# Interface mutations in a nanobody against a cupin domain-containing protein

The target is a cupin domain-containing protein: MSTLPNTSQTPAGTKRGPAENFNGTAWVTMLAAANPTDCTVGDVTFEPGARNNWHSHPAGQLLVVTAGLGYYQEKGQPARQLRAGDAVSIAPGVVHWHGAAPDSLFTHLAINPNVSQGVADWLEPVTDEEYRAAQA

The starting nanobody, numbered sequentially rather than by an antibody scheme, is: QVQLQESGGGLVQPGGSLRLSCAASGFTFSNFAMYWVRQAPEKGLEWVSTILSDGIKKYYKDSVKGRFTVSRDNAKNTLYLQMNSLKPEDAAQYYCARTDIDDEYLLYRGQGTQVTVSS

Backbone model:
């Protein structure tokens, strides 16, 4: 399912992630809406060097990496490198970011349970300094 | 349906103050983090501030820290932004915003309220 976007073959419903939540380019396809399970599933591909803002999920999130190479970092902790087959269980309220490595695409599923309790709390952008530090 | 209505913008001199309000309806306001974002002429949309659902945790863009205070009244379904020591670079259309429940990467915004700072 995690085919990288090609503008001539982009699946219906794939959209560019908005600038207020991303640095660089990311492609978002929402695969499942909240009704009826109270759970959403998004398919997100980050272009090389792209990442989202710091954010948290009031009801937690499961990230499942399907392609490429990226980073995941919780606020105040060292970053982790992620690759296809990796999964992260993100506890409610944990502030984090994720995105692609400088030279790779990064594709993951975002599985958000119990979204009626809150979807995401978007915070400040991840600075270039913070992003570079994740590579160390 | 979700509705957000900003108000309180206007013209002020540098160093002046404004208080923006955002009236929310069509959703359970107390369940959502709320955002202030702004757009200056010839610039893209810029994050300004986040306040979490409980009204306690608050976050600010570095250039407004110490001058702006975000707050909310969950009983009145209203979001506020107190803007002090305004600078010409703060001039923009200001929007309150909330996440979409079906798409975590999408923010609903109101129509906005204009802040103009000139001598």
């Amino acid at each position: 399912m995690s085919t990288l976007p090609n503008t001539s073959q982009t699946p219906a419903g794939t959209k560019r992630g908005p600038a207020e939540n991303f640095n660089g380019t990311a492609w978002v396809t929402m695969l499942a809406a909240a009704n009826p399970t109270d759970c959403t599933v998004g398919d997100v591909t980050f272009e090389p060097g792209a990442r989202n803002n710091w954010h948290s999920h009031p009801a937690g999130q499961l990230l499942v990496v399907t392609a490429g190479l990226g980073y995941y970092q919780e606020k105040g902790q060292p970053a982790r490198q992620l690759r296809a087959g990796d999964a992260v269980s993100i506890a409610p309220g944990v502030v984090h970011w994720h995105g692609a490595a400088p030279d790779s695409l990064f594709t993951h599923l975002a599985i958000n349970p119990n979204v009626s309790q809150g979807v995401a709390d978007w915070l400040e952008p991840v600075t270039d300094e913070e992003y570079r530090a994740a590579q160390a | 349906q979700v509705q957000l209505q900003e108000s309180g913008g206007g013209l002020v001199q540098p160093g002046g103050s404004l208080r923006l309000s955002c009236a929310a309806s069509g959703f359970t306001f107390s369940n959502f983090a709320m955002y202030w974002v702004r757009q200056a002429p010839e610039k893209g949309l810029e994050w300004v501030s986040t306040i979490l659902s409980d009204g306690i945790k608050k976050y600010y863009k570095d250039s407004v820290k110490g001058r702006f205070t975000v707050s909310r009244d969950n009983a009145k379904n209203t979001l506020y932004l107190q803007m002090n020591s305004l600078k010409p670079e703060d001039a923009a259309q200001y929007y309150c915003a909330r996440t979409d429940i079906d798409d975590e990467y999408l923010l609903y915004r109101g129509q906005g309220t204009q802040v103009t700072v000139s001598s």

All structures and outcomes here are computed rather than measured, so every effect on binding is a prediction.

## CDR3 and CDR1 around target Trp122

The first step, Tyr105Leu, replaces a CDR3 ring that rests against target Phe22, Val28, Val44 and Trp122. The mutation is expected to weaken the complex greatly, and the starting design remains the incumbent, the best design so far. The variant cannot be placed reliably on the target, but leucine is probably too small to fill this hydrophobic pocket.

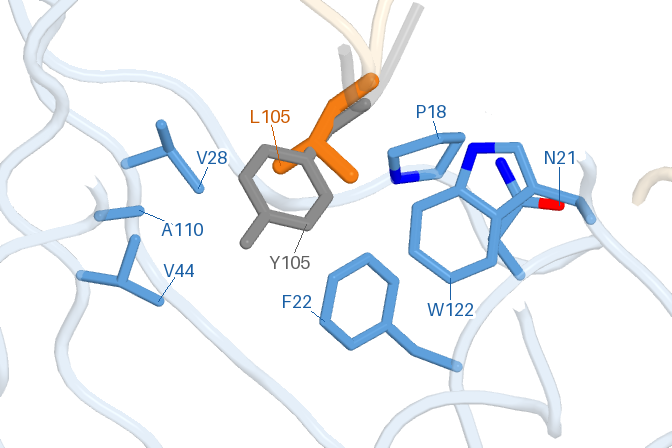
Tyr105Leu, with the old side chain in gray, the new one in orange, and target residues including Phe22, Val28, Val44 and Trp122 in blue. Throughout, dashed lines are the polar contacts of just the one model drawn; a bond that most other predictions lack is treated as absent in the text.

Nearby in CDR3, Leu107Phe alters a residue lying against target Glu20. The variant behaves as an improved binder in the predictions and becomes the incumbent. Phenylalanine reaches target Pro18, Asn21 and Trp122, and this broader packing apparently outweighs a lost hydrogen bond between binder Glu104 and target His57.

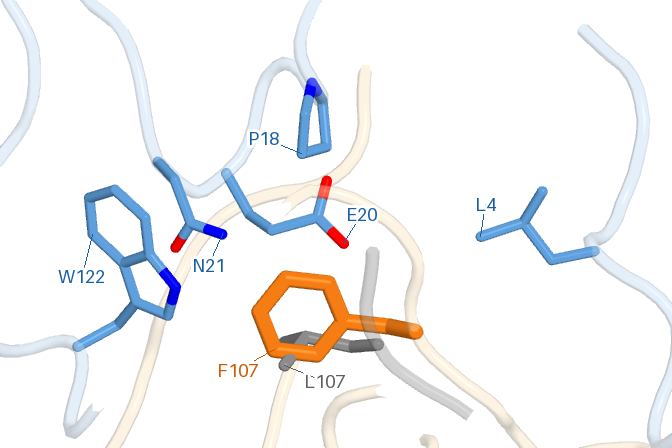
Leu107Phe beside target Pro18, Glu20, Asn21 and Trp122.

In CDR1, Ala33Ser changes a side chain that only grazes target Asp121. The substitution enhances predicted affinity and is carried forward. Serine forms a hydrogen bond with Asp121, presumably supplying the acid with a partner while adding little bulk.

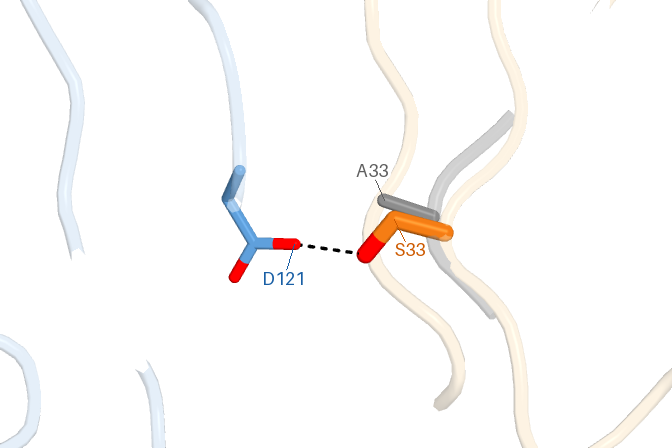
Ala33Ser beside target Asp121.

Tyr35Trp enlarges a CDR1 residue that leans on target Trp122 and hydrogen-bonds to the backbone of Ala120 and Trp122. It leaves the modelled hold on the target far looser than the incumbent's. Tryptophan still meets Trp122 but makes neither bond, suggesting that aromatic packing alone is insufficient.

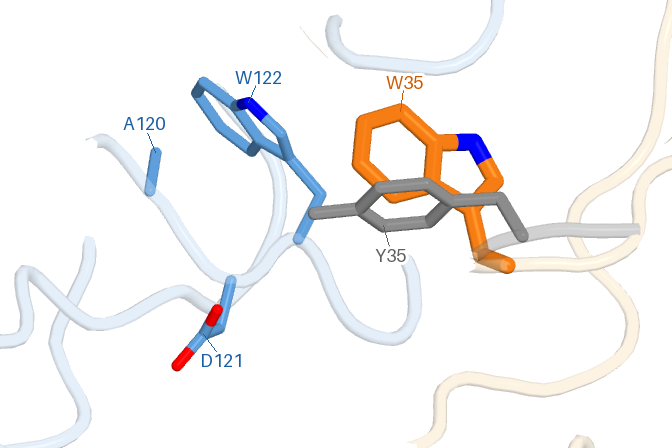
Tyr35Trp with target Ala120, Asp121 and Trp122.

Phe107Ser exchanges the CDR3 ring now touching target Asn21 and Trp122 for a small polar group. When it is applied, the predicted interaction should weaken sharply. Serine finds no lasting contact, which, together with the advantage of phenylalanine over leucine, points to a need for a large nonpolar surface.

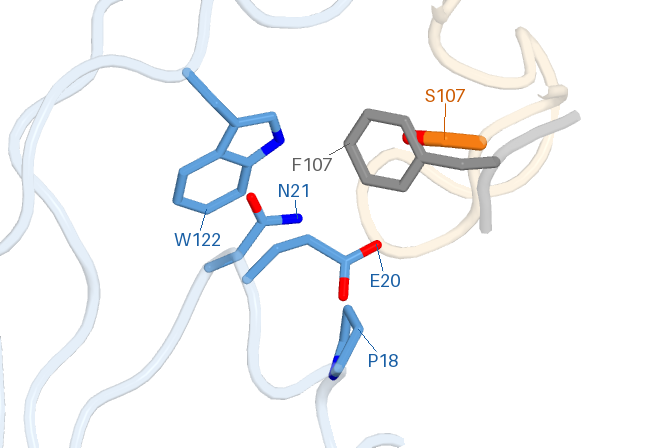
Phe107Ser with target Pro18, Glu20, Asn21 and Trp122.

Tyr35Phe removes just the hydroxyl through which this CDR1 residue bonds to the target backbone at Ala120 and Trp122. Computed affinity falls steeply relative to the incumbent. The ring still lies against target Asp121 and Trp122, so the missing hydrogen bonds are the likely cause.

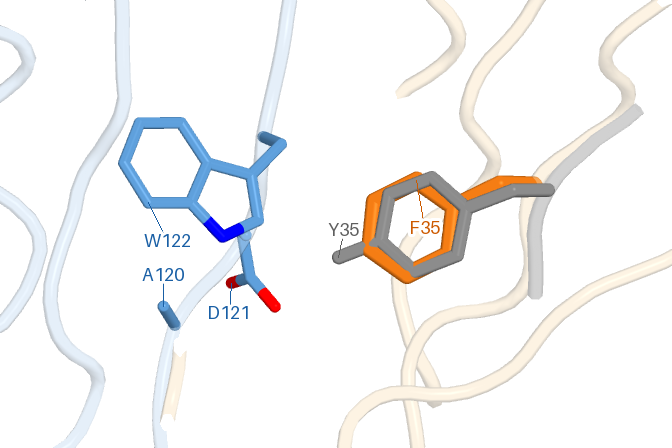
Tyr35Phe with target Ala120, Asp121 and Trp122.

## The CDR3 aspartates and the interface tyrosines

Asp103Phe replaces a CDR3 acid that forms a salt bridge with target Lys15 and contacts Met30. This is expected to weaken the complex severely. Phenylalanine settles against target Val28 and Met30, but the added hydrophobic contact seems a poor exchange for the charge pair.

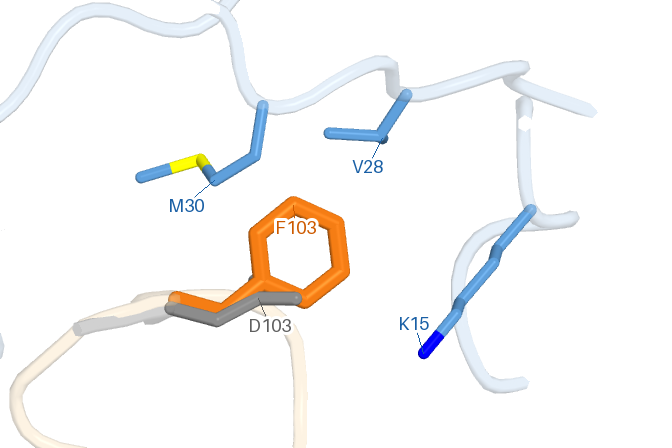
Asp103Phe near target Lys15, Val28 and Met30.

Asp102Ser shortens the adjacent CDR3 acid, which touches target Ala33 and hydrogen-bonds to the backbone of target Ala34. The variant is modelled as a poorer binder. Serine only brushes target Met30 and Thr40, while binder Ile101 loses contact with target Val115 and Val119. It appears to give up the aspartate's interactions without offering a useful replacement.

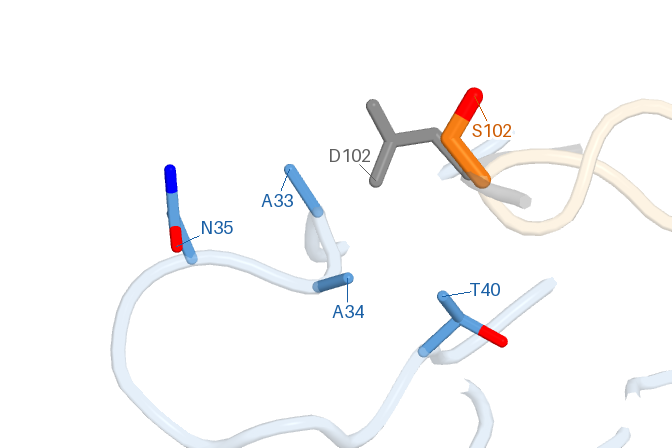
Asp102Ser near target Ala33, Ala34, Asn35 and Thr40.

Back in CDR1, Tyr35Leu puts an aliphatic group in place of the tyrosine that engages target Ala120 and Trp122. The substitution greatly reduces predicted affinity. Leucine scarcely reaches Trp122, and its side chain cannot hydrogen-bond, so it probably fills neither of the tyrosine's roles.

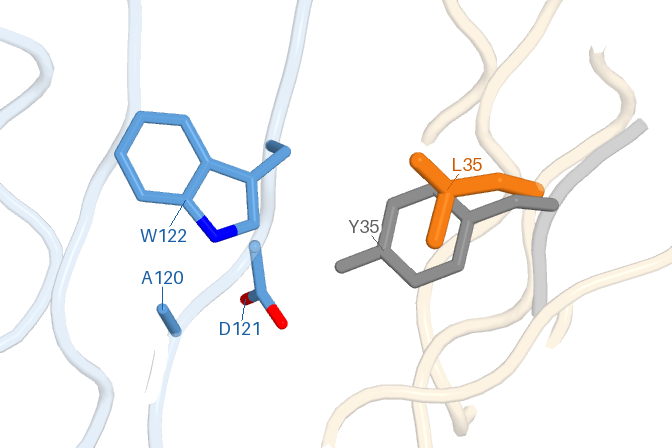
Tyr35Leu with target Ala120, Asp121 and Trp122.

Tyr105Arg introduces a charge where the CDR3 ring sits among target Phe22, Val28, Met30, Val44 and Trp122. It leaves the predicted grip much looser. Arginine bonds to the backbone of target Gly13 and Val28 but lies against the positively charged Lys15, whose salt bridge with binder Asp103 disappears. Repulsion and the vacated pocket plausibly both contribute.

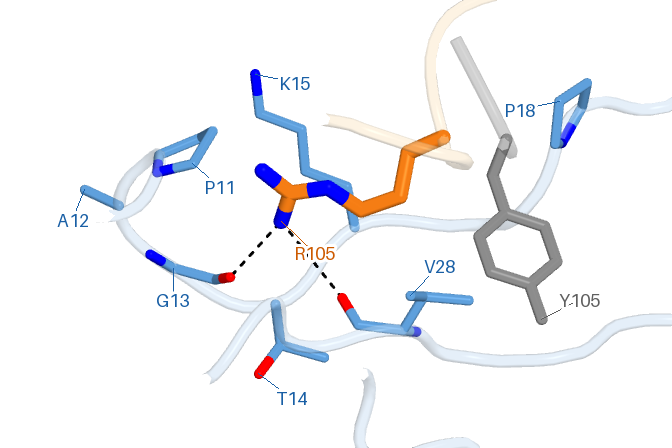
Tyr105Arg near target Gly13, Lys15 and Val28.

## The loops facing target Ala34 and Val115 to Asp121

At the base of CDR3, Thr99Asp changes a residue in light contact with target Val119, Ala120 and Trp122. With this mutation, the modelled interaction should weaken. Aspartate merely skims Val119 and Ala120, so the contacts explain little, although partly burying an unpaired charge may be costly.

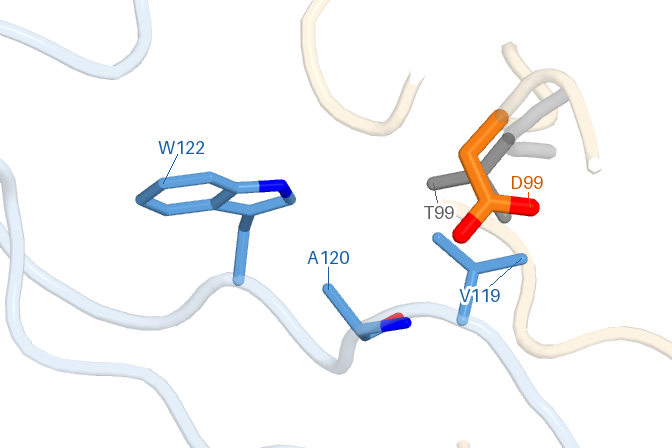
Thr99Asp near target Val119, Ala120 and Trp122.

Ser33Tyr enlarges the CDR1 residue that hydrogen-bonds to target Asp121. Predicted affinity drops far below the incumbent's. The nanobody adopts a different pose, with the tyrosine against target Ala34 and Ser116, which suggests that the original arrangement has room only for a small side chain.

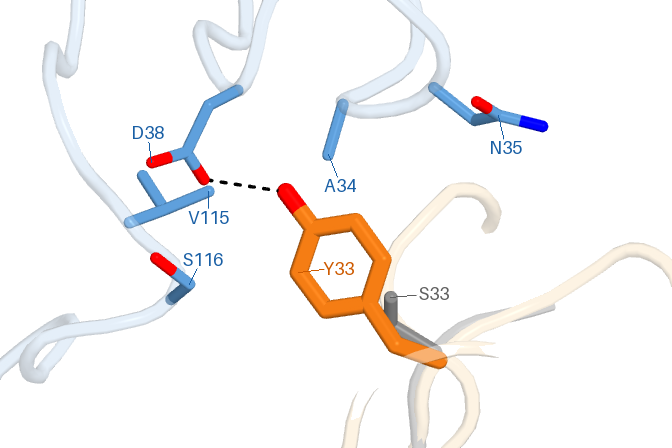
Ser33Tyr, with the old binder overlaid on the new pose, near target Ala34, Val115 and Ser116.

Asp103Tyr revisits the CDR3 acid that pairs with target Lys15 and touches Met30. It is expected to weaken the complex, though less than phenylalanine does. Tyrosine lies along target Lys15, Val28 and Met30, and its contact with the lysine may partly offset the lost salt bridge.

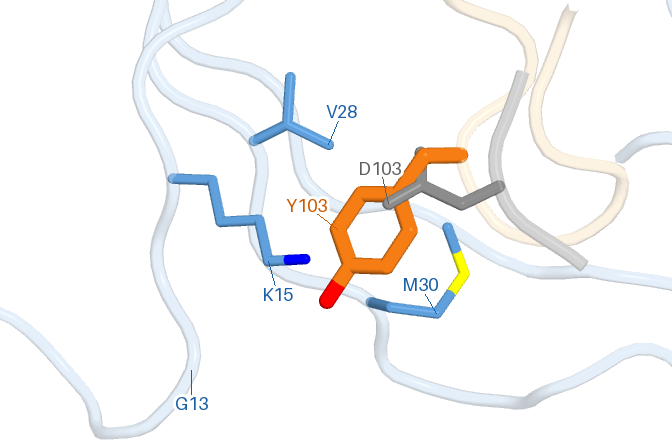
Asp103Tyr near target Lys15, Val28 and Met30.

Asp102Ala trims the CDR3 side chain that meets target Ala33 and the backbone of Ala34 to a methyl group. The variant behaves as an improved binder in the predictions and becomes the incumbent. Alanine nestles against target Val115, and the loop's contacts shift: binder Glu104, Leu106 and Phe107 gain target Val119, Lys15 and Glu20, respectively, while binder Ile101 loses both valines and Tyr105 loses target Trp122. Since serine fares worse than aspartate, the benefit probably comes from nonpolar packing rather than charge removal alone.

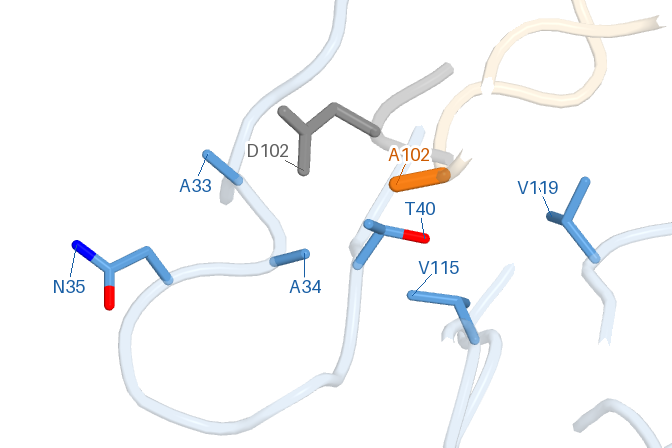
Asp102Ala near target Ala33, Ala34, Val115 and Val119.

## The CDR2 and CDR1 side

Lys57Ser alters a CDR2 residue with no persistent target contact. Computed affinity roughly matches that of the incumbent, which is retained. Serine likewise finds no partner, consistent with a position outside the interface.

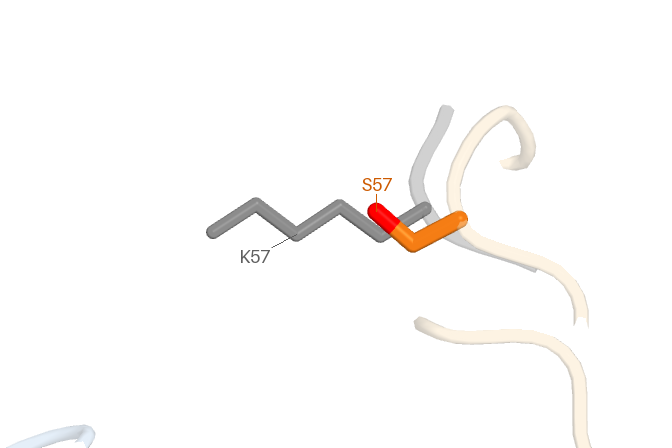
Lys57Ser, with no target residue close enough to be drawn.

Tyr35Arg replaces the CDR1 ring that, in the incumbent, rests on target Trp122 and bonds to its backbone. The substitution markedly reduces predicted affinity. Arginine still touches Trp122 but bonds to target Asn21 instead, and binder Ala102 loses target Val115. As with the other replacements here, the likely deficit is the bond to the target backbone.

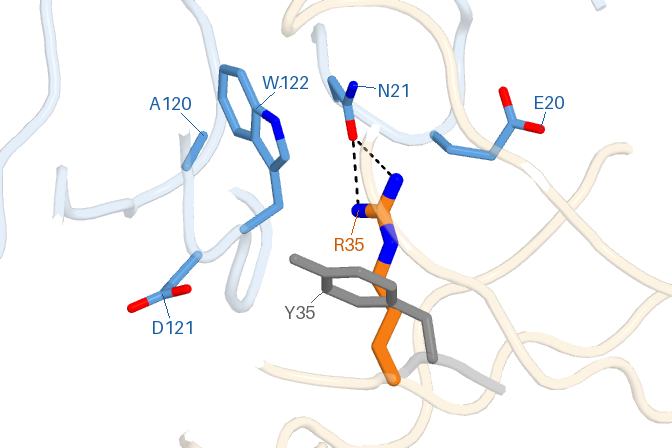
Tyr35Arg near target Glu20, Asn21 and Trp122.

## The interface as a whole

The best design carries Ala33Ser, Asp102Ala and Leu107Phe and is predicted to bind far better than the start, with a confidently modelled interface.

Its sequence is: QVQLQESGGGLVQPGGSLRLSCAASGFTFSNFSMYWVRQAPEKGLEWVSTILSDGIKKYYKDSVKGRFTVSRDNAKNTLYLQMNSLKPEDAAQYYCARTDIADEYLFYRGQGTQVTVSS

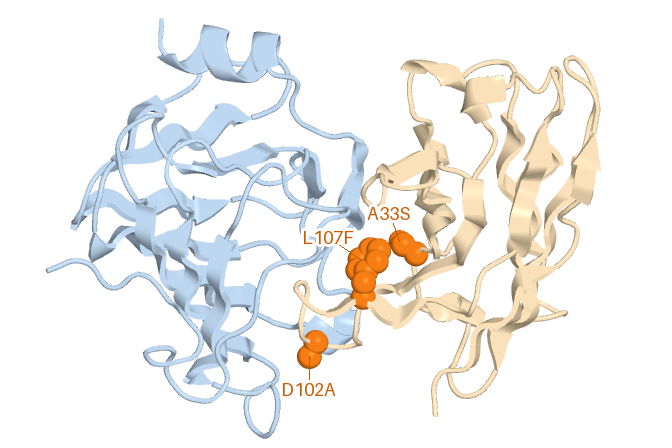
The final complex, with the target in pale blue, the binder in pale orange and the side chains that differ from the start as orange spheres.

The predictions favor three aromatic residues on the binder. Tyr35 combines a ring against target Trp122 with a hydroxyl for its backbone, Tyr105 fills the pocket formed by target Phe22, Val28, Met30 and Val44, and Phe107 covers target Glu20, Asn21 and Trp122. Around these, they favor an acid at binder position 103 for target Lys15, a small hydrogen-bond donor at 33 for target Asp121, and a small nonpolar group at 102 for target Val115.

Other modelled contacts remain untested by mutation. Binder Glu104 hydrogen-bonds to target His57 and Asn112, while binder Trp47, Thr50, Leu52 and Tyr59 line the target segment from Asp121 to Pro125.

The predictions disfavor losing the hydroxyl at binder position 35, removing the rings at 105 or 107, and trading the salt bridge at 103 for packing. They also weigh against bulk at 33, an acid at 99, serine at 102 and a positive charge at 105 beside target Lys15.